# Refining a nanobody against an ASCH domain-containing protein

The target is an ASCH domain-containing protein from the Terrabacteria group, and the sequence used may be just one domain of it. The binder is a 117-residue nanobody, numbered sequentially along its chain rather than by an antibody convention.

Target sequence: MIISERTAQFGWEDDDGRGMRIIRMIMDGSKTATCSPMFSYTEDELAEIYANKDQIVTVIDKDERPWCNIRMLDVFETPFGDPDPRLVSGEGAGEDAEKFRQDHRLEWKDWFEEQGYALTEQMMLVAEVFELVEVAE

Starting nanobody: QVQLQESGGGLVEAGGSLRLSCLGSGLISGLYRMGWFRQAPGKEREFVASITWSGGSTNYADSVKGRFTISRDNAKNTVYLQMSSLKPEDTAVYYCAGQRPIYQNVWGQGTQVTVSS

The predicted pose of the binder on its target:
């Protein structure tokens, strides 16, 4: 597999294996989109994310080991309260936007409480939709 | 542009103490956890300690429990690693890191800690 200079990293040392579970979902095709609150990016970082559109990105783990390549198909903004269907489906919620929202309320609960932010329906997300290209051997 | 800068490394005798500092700049509110990692020559980088933004949750590697303490001062955007009862096997480059939920983790440049017997 050719390693791209463009990377997407998942995982942290004490994440109870969450990062690797996400990577495995990408590799088995059950995860085809991802998102983050827009406020969590600097302007420069947001520009880099948009520059990944139509590019090959290498998925890496917490130790920077490469696992697969994806092609970034689209990068866009969508409100948390009315999320784009490609994001809802790509995150494994099918057509169920409320399941998508509840999953992310749980996933981000501690982070938002630590930062003092409210997770509102008007909060903007940056969404990335992608397809698997190649798995590392 | 989030940036992390370590300081406070150096040479210390076994049984001694040292305090590392990690100064953060930029949009650090995008980081979920801050932590310390270390890499000894010829070894893989290993986890040392982590702390949440509020300081309410900490975690330590078994090899440093009871000897190392992570803390933070949010007014100074600084995370500390207080190391005591240092051993030669603690010799490593120590890296400060910030975790994001989904994007790249942020890493500092590293600071050398050398523990002599």
């Amino acid at each position: 597999m050719i390693i791209s200079e463009r990377t997407a990293q998942f995982g942290w040392e004490d994440d109870d294996g969450r990062g690797m579970r996400i990577i495995r979902m990408i590799m088995d095709g059950s995860k085809t989109a991802t998102c983050s609150p827009m406020f969590s990016y600097t302007e420069d970082e947001l520009a880099e994310i948009y520059a990944n559109k139509d590019q090959i990105v290498t998925v890496i783990d917490k130790d920077e080991r490469p696992w697969c390549n994806i092609r970034m198909l689209d990068v866009f903004e969508t409100p948390f309260g009315d999320p784009d269907p490609r994001l809802v489906s790509g995150e494994g919620a099918g057509e169920d936007a409320e399941k998508f929202r509840q999953d992310h309320r749980l996933e981000w609960k501690d982070w938002f409480e630590e930062q003092g932010y409210a997770l509102t329906e008007q909060m903007m997300l940056v969404a990335e939709v992608f397809e698997l290209v190649e798995v590392a051997e | 542009q989030v940036q992390l800068q370590e300081s406070g490394g150096g040479l210390v005798e076994a049984g001694g103490s040292l305090r590392l500092s990690c100064l953060g700049s930029g949009l650090i509110s995008g980081l979920y956890r801050m932590g310390w990692f270390r890499q000894a020559p010829g070894k893989e980088r290993e986890f040392v300690a982590s702390i949440t933004w509020s300081g309410g949750s900490t975690n330590y590697a078994d090899s440093v429990k009871g000897r190392f303490t992570i803390s933070r001062d949010n007014a100074k955007n600084t995370v500390y690693l207080q190391m005591s009862s240092l051993k030669p096997e603690d010799t490593a480059v120590y890296y400060c890191a910030g975790q994001r939920p989904i994007y790249q983790n942020v890493w500092g440049q590293g600071t050398q800690v050398t523990v002599s017997s």

The site on the target mixes acidic and aromatic side chains. It spans strands carrying Thr7, Gln9 and Ser36, loops carrying Trp12, Asp14 and Tyr41, and helices carrying Glu45, Trp111 and Glu114. The starting nanobody meets it with all three CDR loops and a little framework.

Every structure and binding outcome described here is a computational prediction, not a measurement. Each round makes replacements in the working design, the best nanobody so far, and is compared with it.

Round 1. Gln104→Arg in CDR3 is predicted to be neutral. The glutamine hydrogen-bonds to target Thr7, whereas the longer, positively charged arginine forms a salt bridge with target Glu48 and lies against Ile49. Binder Tyr103 meanwhile loses its packing on target Tyr41. Gains and losses seem to cancel, and the starting nanobody remains the working design.

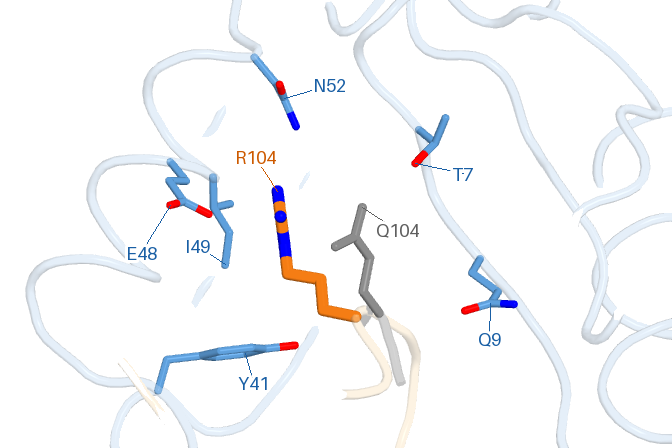
Gln104→Arg near target Thr7, Glu48 and Ile49, with the old side chain in gray, the new one in orange and target residues in blue. These views use one predicted model apiece and draw its polar contacts as dashes; the text goes by what most predictions agree on, which may be fewer bonds.

Round 2. Ser50→Thr in CDR2, together with Pro101→Phe in CDR3, is predicted to improve binding. The hydroxyl at position 50 switches its hydrogen bond from target Asp14 to Trp12. Proline touches only target Trp111, but phenylalanine also reaches Ser36, Pro37 and Trp108. A broad ring plausibly suits this tryptophan-lined patch, though the round cannot divide the credit. Both replacements enter the working design.

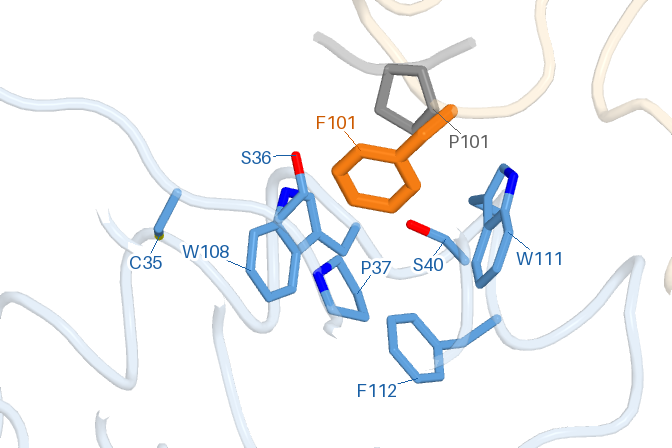
Pro101→Phe among target Ser36, Pro37, Trp108 and Trp111.

Round 3. With Arg33→Gln in CDR1, the nanobody underperforms in silico. The arginine rests on target Trp12 and hydrogen-bonds to the backbone of Asp14. Glutamine stays on Trp12 and hydrogen-bonds to it, but the Asp14 link disappears, as does the bond from binder Thr50 to target Trp12. Removing a positive charge beside an acidic loop may be the cost. Arg33 stays.

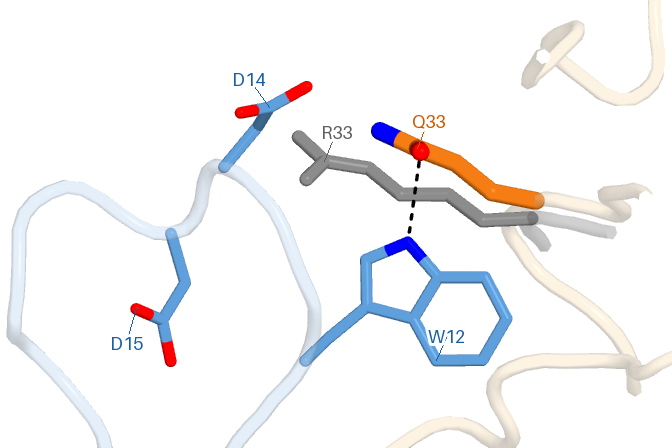
Arg33→Gln beside target Trp12, Asp14 and Asp15.

Round 4. Tyr32→Ile in CDR1 and the reversion Thr50→Ser leave predicted binding essentially unchanged. The tyrosine lies across target Asp110, Trp111 and Glu114, while the smaller isoleucine reaches only Trp111. Ser50 returns its hydrogen bond from target Trp12 to Asp14. Binder Leu27 gains packing on target Ser40 and Tyr41, perhaps offsetting the lost surface. Neither replacement is kept.

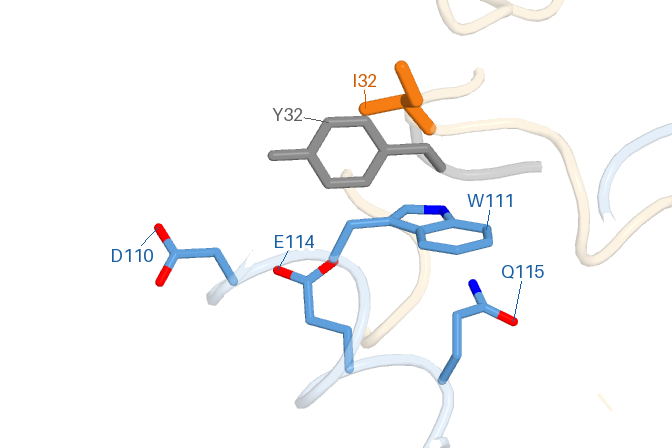
Tyr32→Ile next to target Asp110, Trp111 and Glu114.

Round 5. Asn105→Leu in CDR3 is predicted to impair binding. The asparagine hydrogen-bonds to target Gln9 and nestles against Gln9 and Trp12. Leucine is similar in size but has no polar side-chain group, which may matter here. The variant cannot be placed reliably on the target, so its new contacts are unknown, and Asn105 is retained.

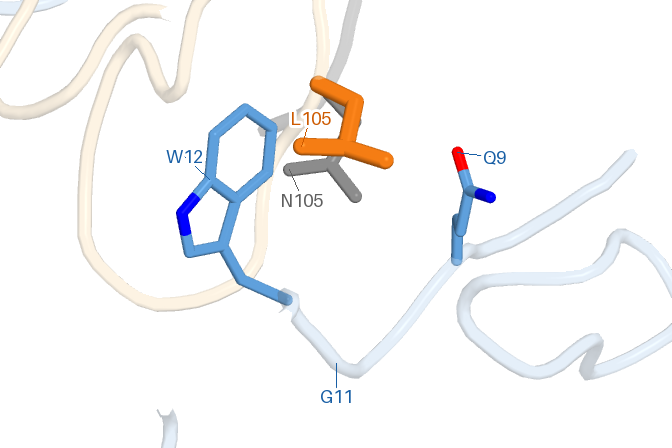
Asn105→Leu near target Gln9, Gly11 and Trp12.

Round 6. Gly35→Ser in CDR1 plus Tyr103→Phe in CDR3 is predicted to be strongly deleterious. In the working design, Gly35 only grazes target Trp12 and Tyr103 sits against target Phe10. No trustworthy complex emerges for the variant. Serine might crowd a tight space, or the tyrosine hydroxyl might be missed, but the two effects cannot be separated. Both replacements are dropped.

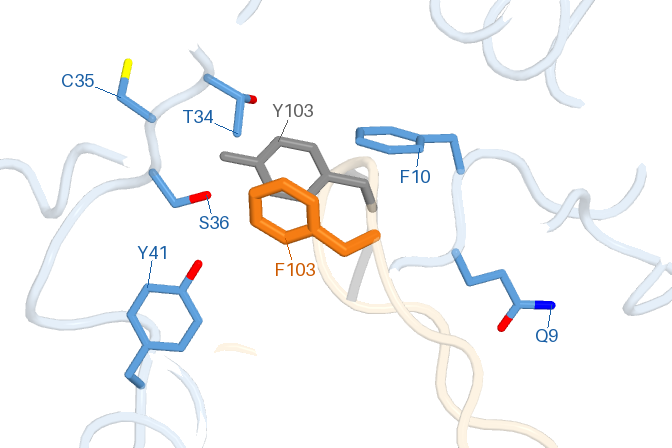
Tyr103→Phe near target Gln9, Phe10 and Tyr41.

Round 7. A variant carrying Phe101→Tyr and Ile102→Val, both in CDR3, outperforms the working design in silico. The ring at 101 stays against target Ser36, Trp108 and Trp111 and gains a hydrogen bond to Glu107. Isoleucine at 102 contacts target Glu107 and Trp108, whereas valine settles on the strand residues Phe10 and Thr34. The nanobody also shifts on the target, so the gain may reflect a better overall fit as well as the new hydroxyl. Both are carried forward.

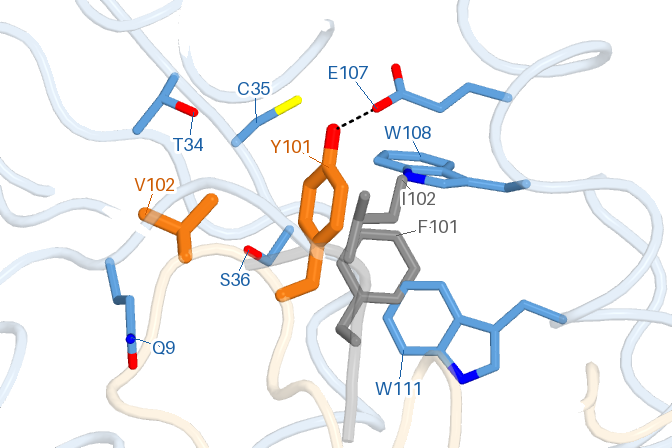
Phe101→Tyr and Ile102→Val with target Thr34, Ser36, Glu107, Trp108 and Trp111.

Round 8. Arg100→Leu in CDR3 underperforms badly in silico. The arginine forms a salt bridge with target Glu45 and a hydrogen bond to the backbone of Ser40. Leucine's side chain can do neither, and the variant finds no dependable binding position. This suggests that Arg100 helps anchor the loop, and it remains in place.

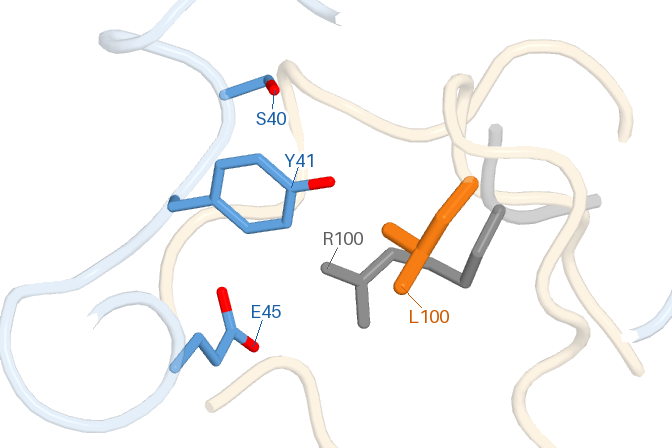
Arg100→Leu facing target Ser40, Tyr41 and Glu45.

Round 9. Met34→Gln in CDR1 is predicted to be beneficial. Both side chains have only marginal contact with target Trp12, so direct contacts do not explain the result. The gains appear in CDR2, where the backbones of binder Trp53 and Ser54 now hydrogen-bond to target Asp110, and Trp53 meets target Trp111. An indirect effect on how the loops sit is plausible. Gln34 joins the working design.

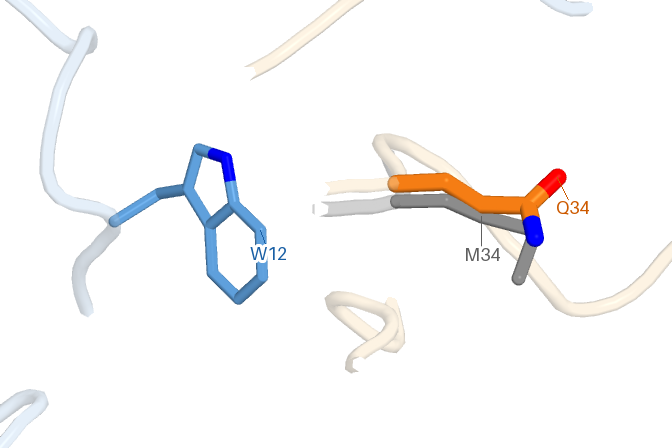
Met34→Gln near target Trp12.

Round 10. Predicted binding improves with Tyr103→Arg in CDR3. The tyrosine now lies on target Tyr41 and Glu45 and hydrogen-bonds to Glu48. Arginine packs against target Tyr41 and Ile49, hydrogen-bonds to Tyr41 and reaches Glu128 for a salt bridge. Its long stem and charged tip seem well matched to this mix of hydrophobic and acidic residues. Next door, binder Val102 gains a backbone-to-backbone hydrogen bond with target Gln9. Arg103 is adopted.

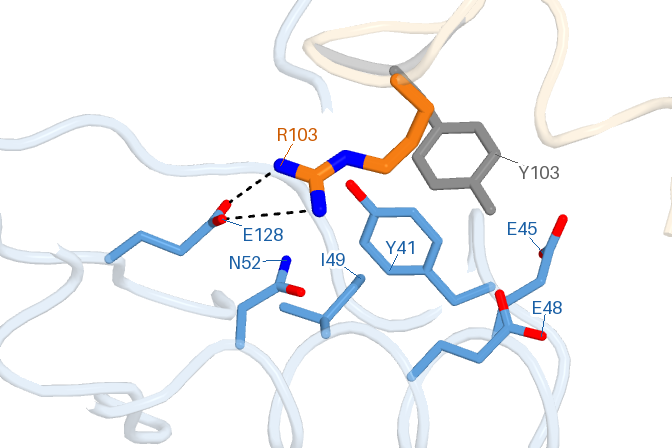
Tyr103→Arg among target Tyr41, Glu48, Ile49 and Glu128.

Round 11. Tyr101→Phe combined with Gln104→Arg performs about as well as the working design in silico. Phenylalanine keeps the packing on target Trp108 and Trp111 but lacks tyrosine's hydrogen bonds to Glu107 and Trp108. Position 104 trades hydrogen bonds to target Thr7 and Glu64, and contact with Ile60, for a salt bridge with Glu64. The replacements could each be harmless or could offset one another. Neither is taken up.

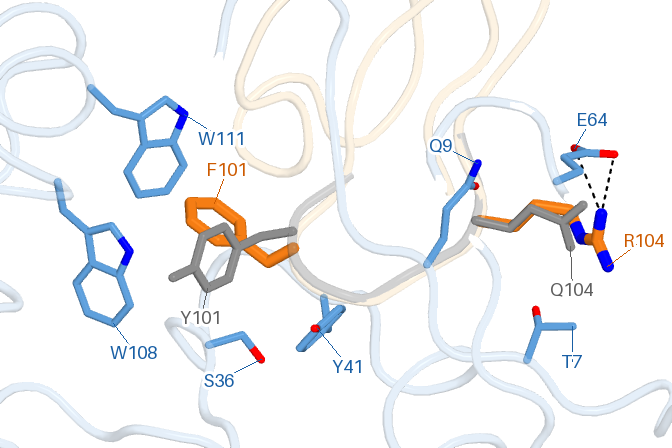
Tyr101→Phe and Gln104→Arg with target Thr7, Glu64, Trp108 and Trp111.

Round 12. Ser29→Asp in CDR1 is predicted to impair binding severely. The serine tucks against target Phe39 and Tyr117, while its backbone hydrogen-bonds to Trp111 and Gln115. Aspartate makes backbone bonds to target Gln115 and Tyr117 but loses the packing, and binder Leu31 and Tyr32 lose hydrogen bonds too. A negative charge probably fits poorly against aromatic rings on an already acidic surface. Ser29 stays.

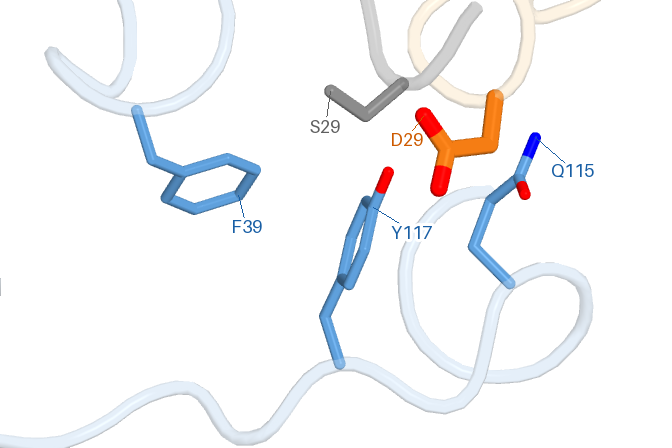
Ser29→Asp beside target Phe39, Gln115 and Tyr117.

Round 13. Pairing Arg33→Gln with Tyr101→Phe gives a design that underperforms by a wide margin in silico. Gln33 keeps arginine's contact with target Trp12 and adds a hydrogen bond to it. Phe101 still packs on target Trp108 and Trp111 but loses the hydrogen bonds to Tyr41, Glu107 and Trp108. Binder Leu27 also leaves target Ser40 and Tyr41. Either replacement could be responsible, and both are discarded.

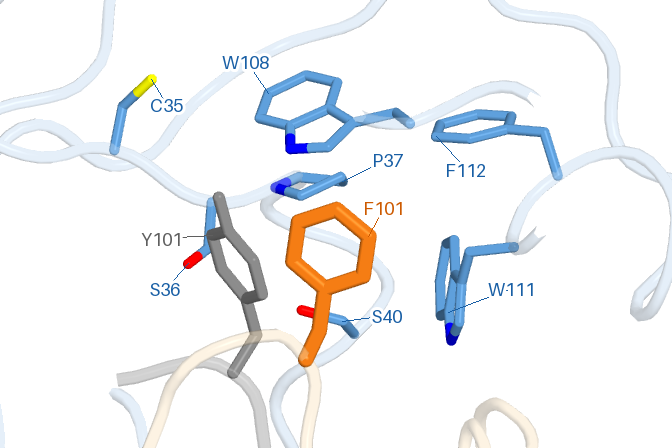
Tyr101→Phe surrounded by target Ser36, Pro37, Trp108 and Trp111.

Round 14. On its own, Tyr101→Phe is predicted to be highly deleterious. The ring stays on the target's tryptophans and the backbone still bonds to target Tyr41, but the side-chain bonds to Glu107 and Trp108 vanish. Binder Trp53 also loses its backbone bond to target Asp110. The hydroxyl thus appears to help hold this arrangement, although round 11 implies that Arg104 can make up for its absence. Tyr101 is kept.

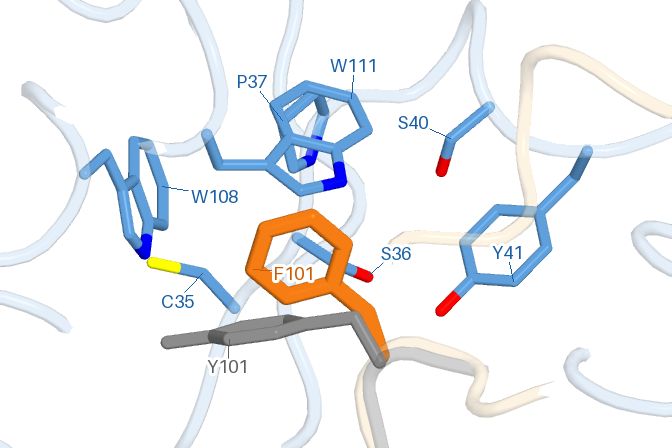
Tyr101→Phe with target Ser36, Tyr41, Trp108 and Trp111.

Round 15. Arg33→Gln, made alone in the current working design, is predicted to impair binding sharply. Here arginine simply lies against target Trp12, and glutamine does the same while adding a hydrogen bond, so the local contacts do not explain the drop. However, binder Leu31, Tyr32 and Thr50 lose hydrogen bonds to target Trp111, Glu107 and Trp12, respectively. As in round 3, the positive charge may help seat the nanobody near the acidic loop. Arg33 remains.

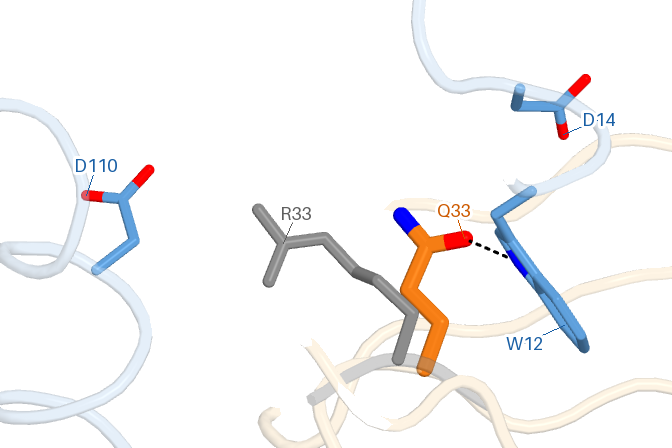
Arg33→Gln near target Trp12, Asp14 and Asp110.

Round 16. Restoring the starting residue with Tyr101→Pro is predicted to do serious harm to binding. Of tyrosine's many contacts, proline retains only the packing on target Trp111. It has neither a large ring nor a backbone NH to donate, and the hydrogen bonds to target Tyr41, Glu107 and Trp108 all go. Leaving this patch underfilled likely loosens CDR1 as well, since binder Ser29, Leu31 and Tyr32 lose bonds. The replacement is rejected.

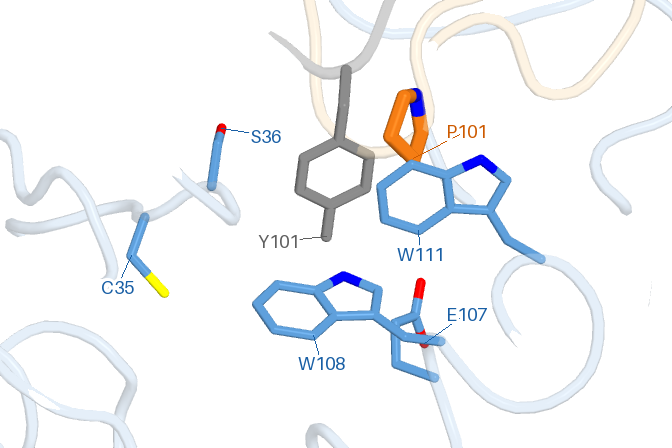
Tyr101→Pro with target Ser36, Glu107, Trp108 and Trp111.

Round 17. Thr52→Ser in CDR2 with Gly98→Asp in CDR3 greatly underperforms in silico. Thr52 only brushes target Asp110, and Gly98 hardly reaches target Trp12. The variant has no reliable modelled placement. Aspartate could distort the base of CDR3 or be repelled by the acidic target, but a role for the serine cannot be excluded. Neither replacement is kept.

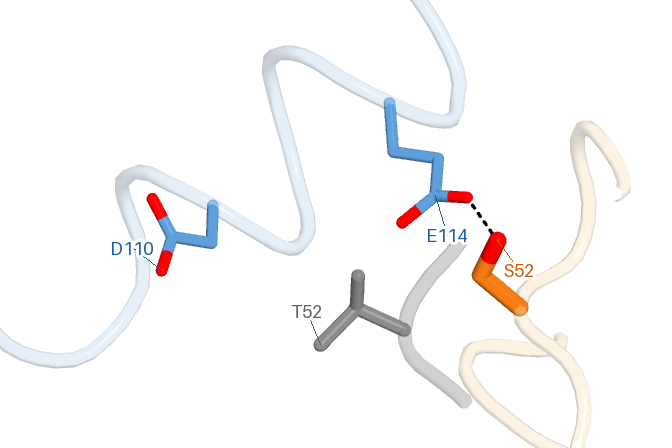
Thr52→Ser next to target Asp110 and Glu114.

The best design overall is the one from round 10. It differs from the start by Met34→Gln, Ser50→Thr, Pro101→Tyr, Ile102→Val and Tyr103→Arg. It far outperforms the starting nanobody in silico, and its interface is predicted with confidence.

Final nanobody: QVQLQESGGGLVEAGGSLRLSCLGSGLISGLYRQGWFRQAPGKEREFVATITWSGGSTNYADSVKGRFTISRDNAKNTVYLQMSSLKPEDTAVYYCAGQRYVRQNVWGQGTQVTVSS

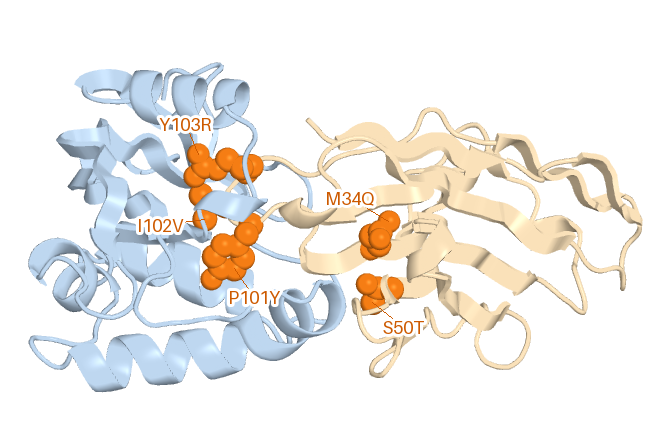
The whole final complex, with the target in pale blue, the nanobody in pale orange and the side chains that differ from the start as orange spheres.

The predictions favor a binder whose CDR3 carries much of the interface. Position 101 wants a large aromatic side chain against target Trp108 and Trp111, preferably tyrosine, whose hydroxyl can bond to Glu107 and Trp108. Arginines at binder positions 100 and 103 suit target Glu45 and Glu128. Valine at 102 fits against target Phe10 and Thr34, though it is never tested alone. Asparagine is preferred to leucine at 105, beside target Gln9, while 104 is more tolerant, with arginine a plausible alternative to glutamine.

Outside CDR3, the predictions favor a small, uncharged serine at 29 against target Phe39 and Tyr117, arginine at 33 over target Trp12, and glutamine at 34, which probably acts indirectly. The advantage of threonine over serine at 50 remains unproven. They argue against removing the binder's interface arginines, shrinking the ring at 101 or putting an acid at 29. Replacing Gly35 or Gly98 also calls for caution, although the evidence comes only from paired replacements.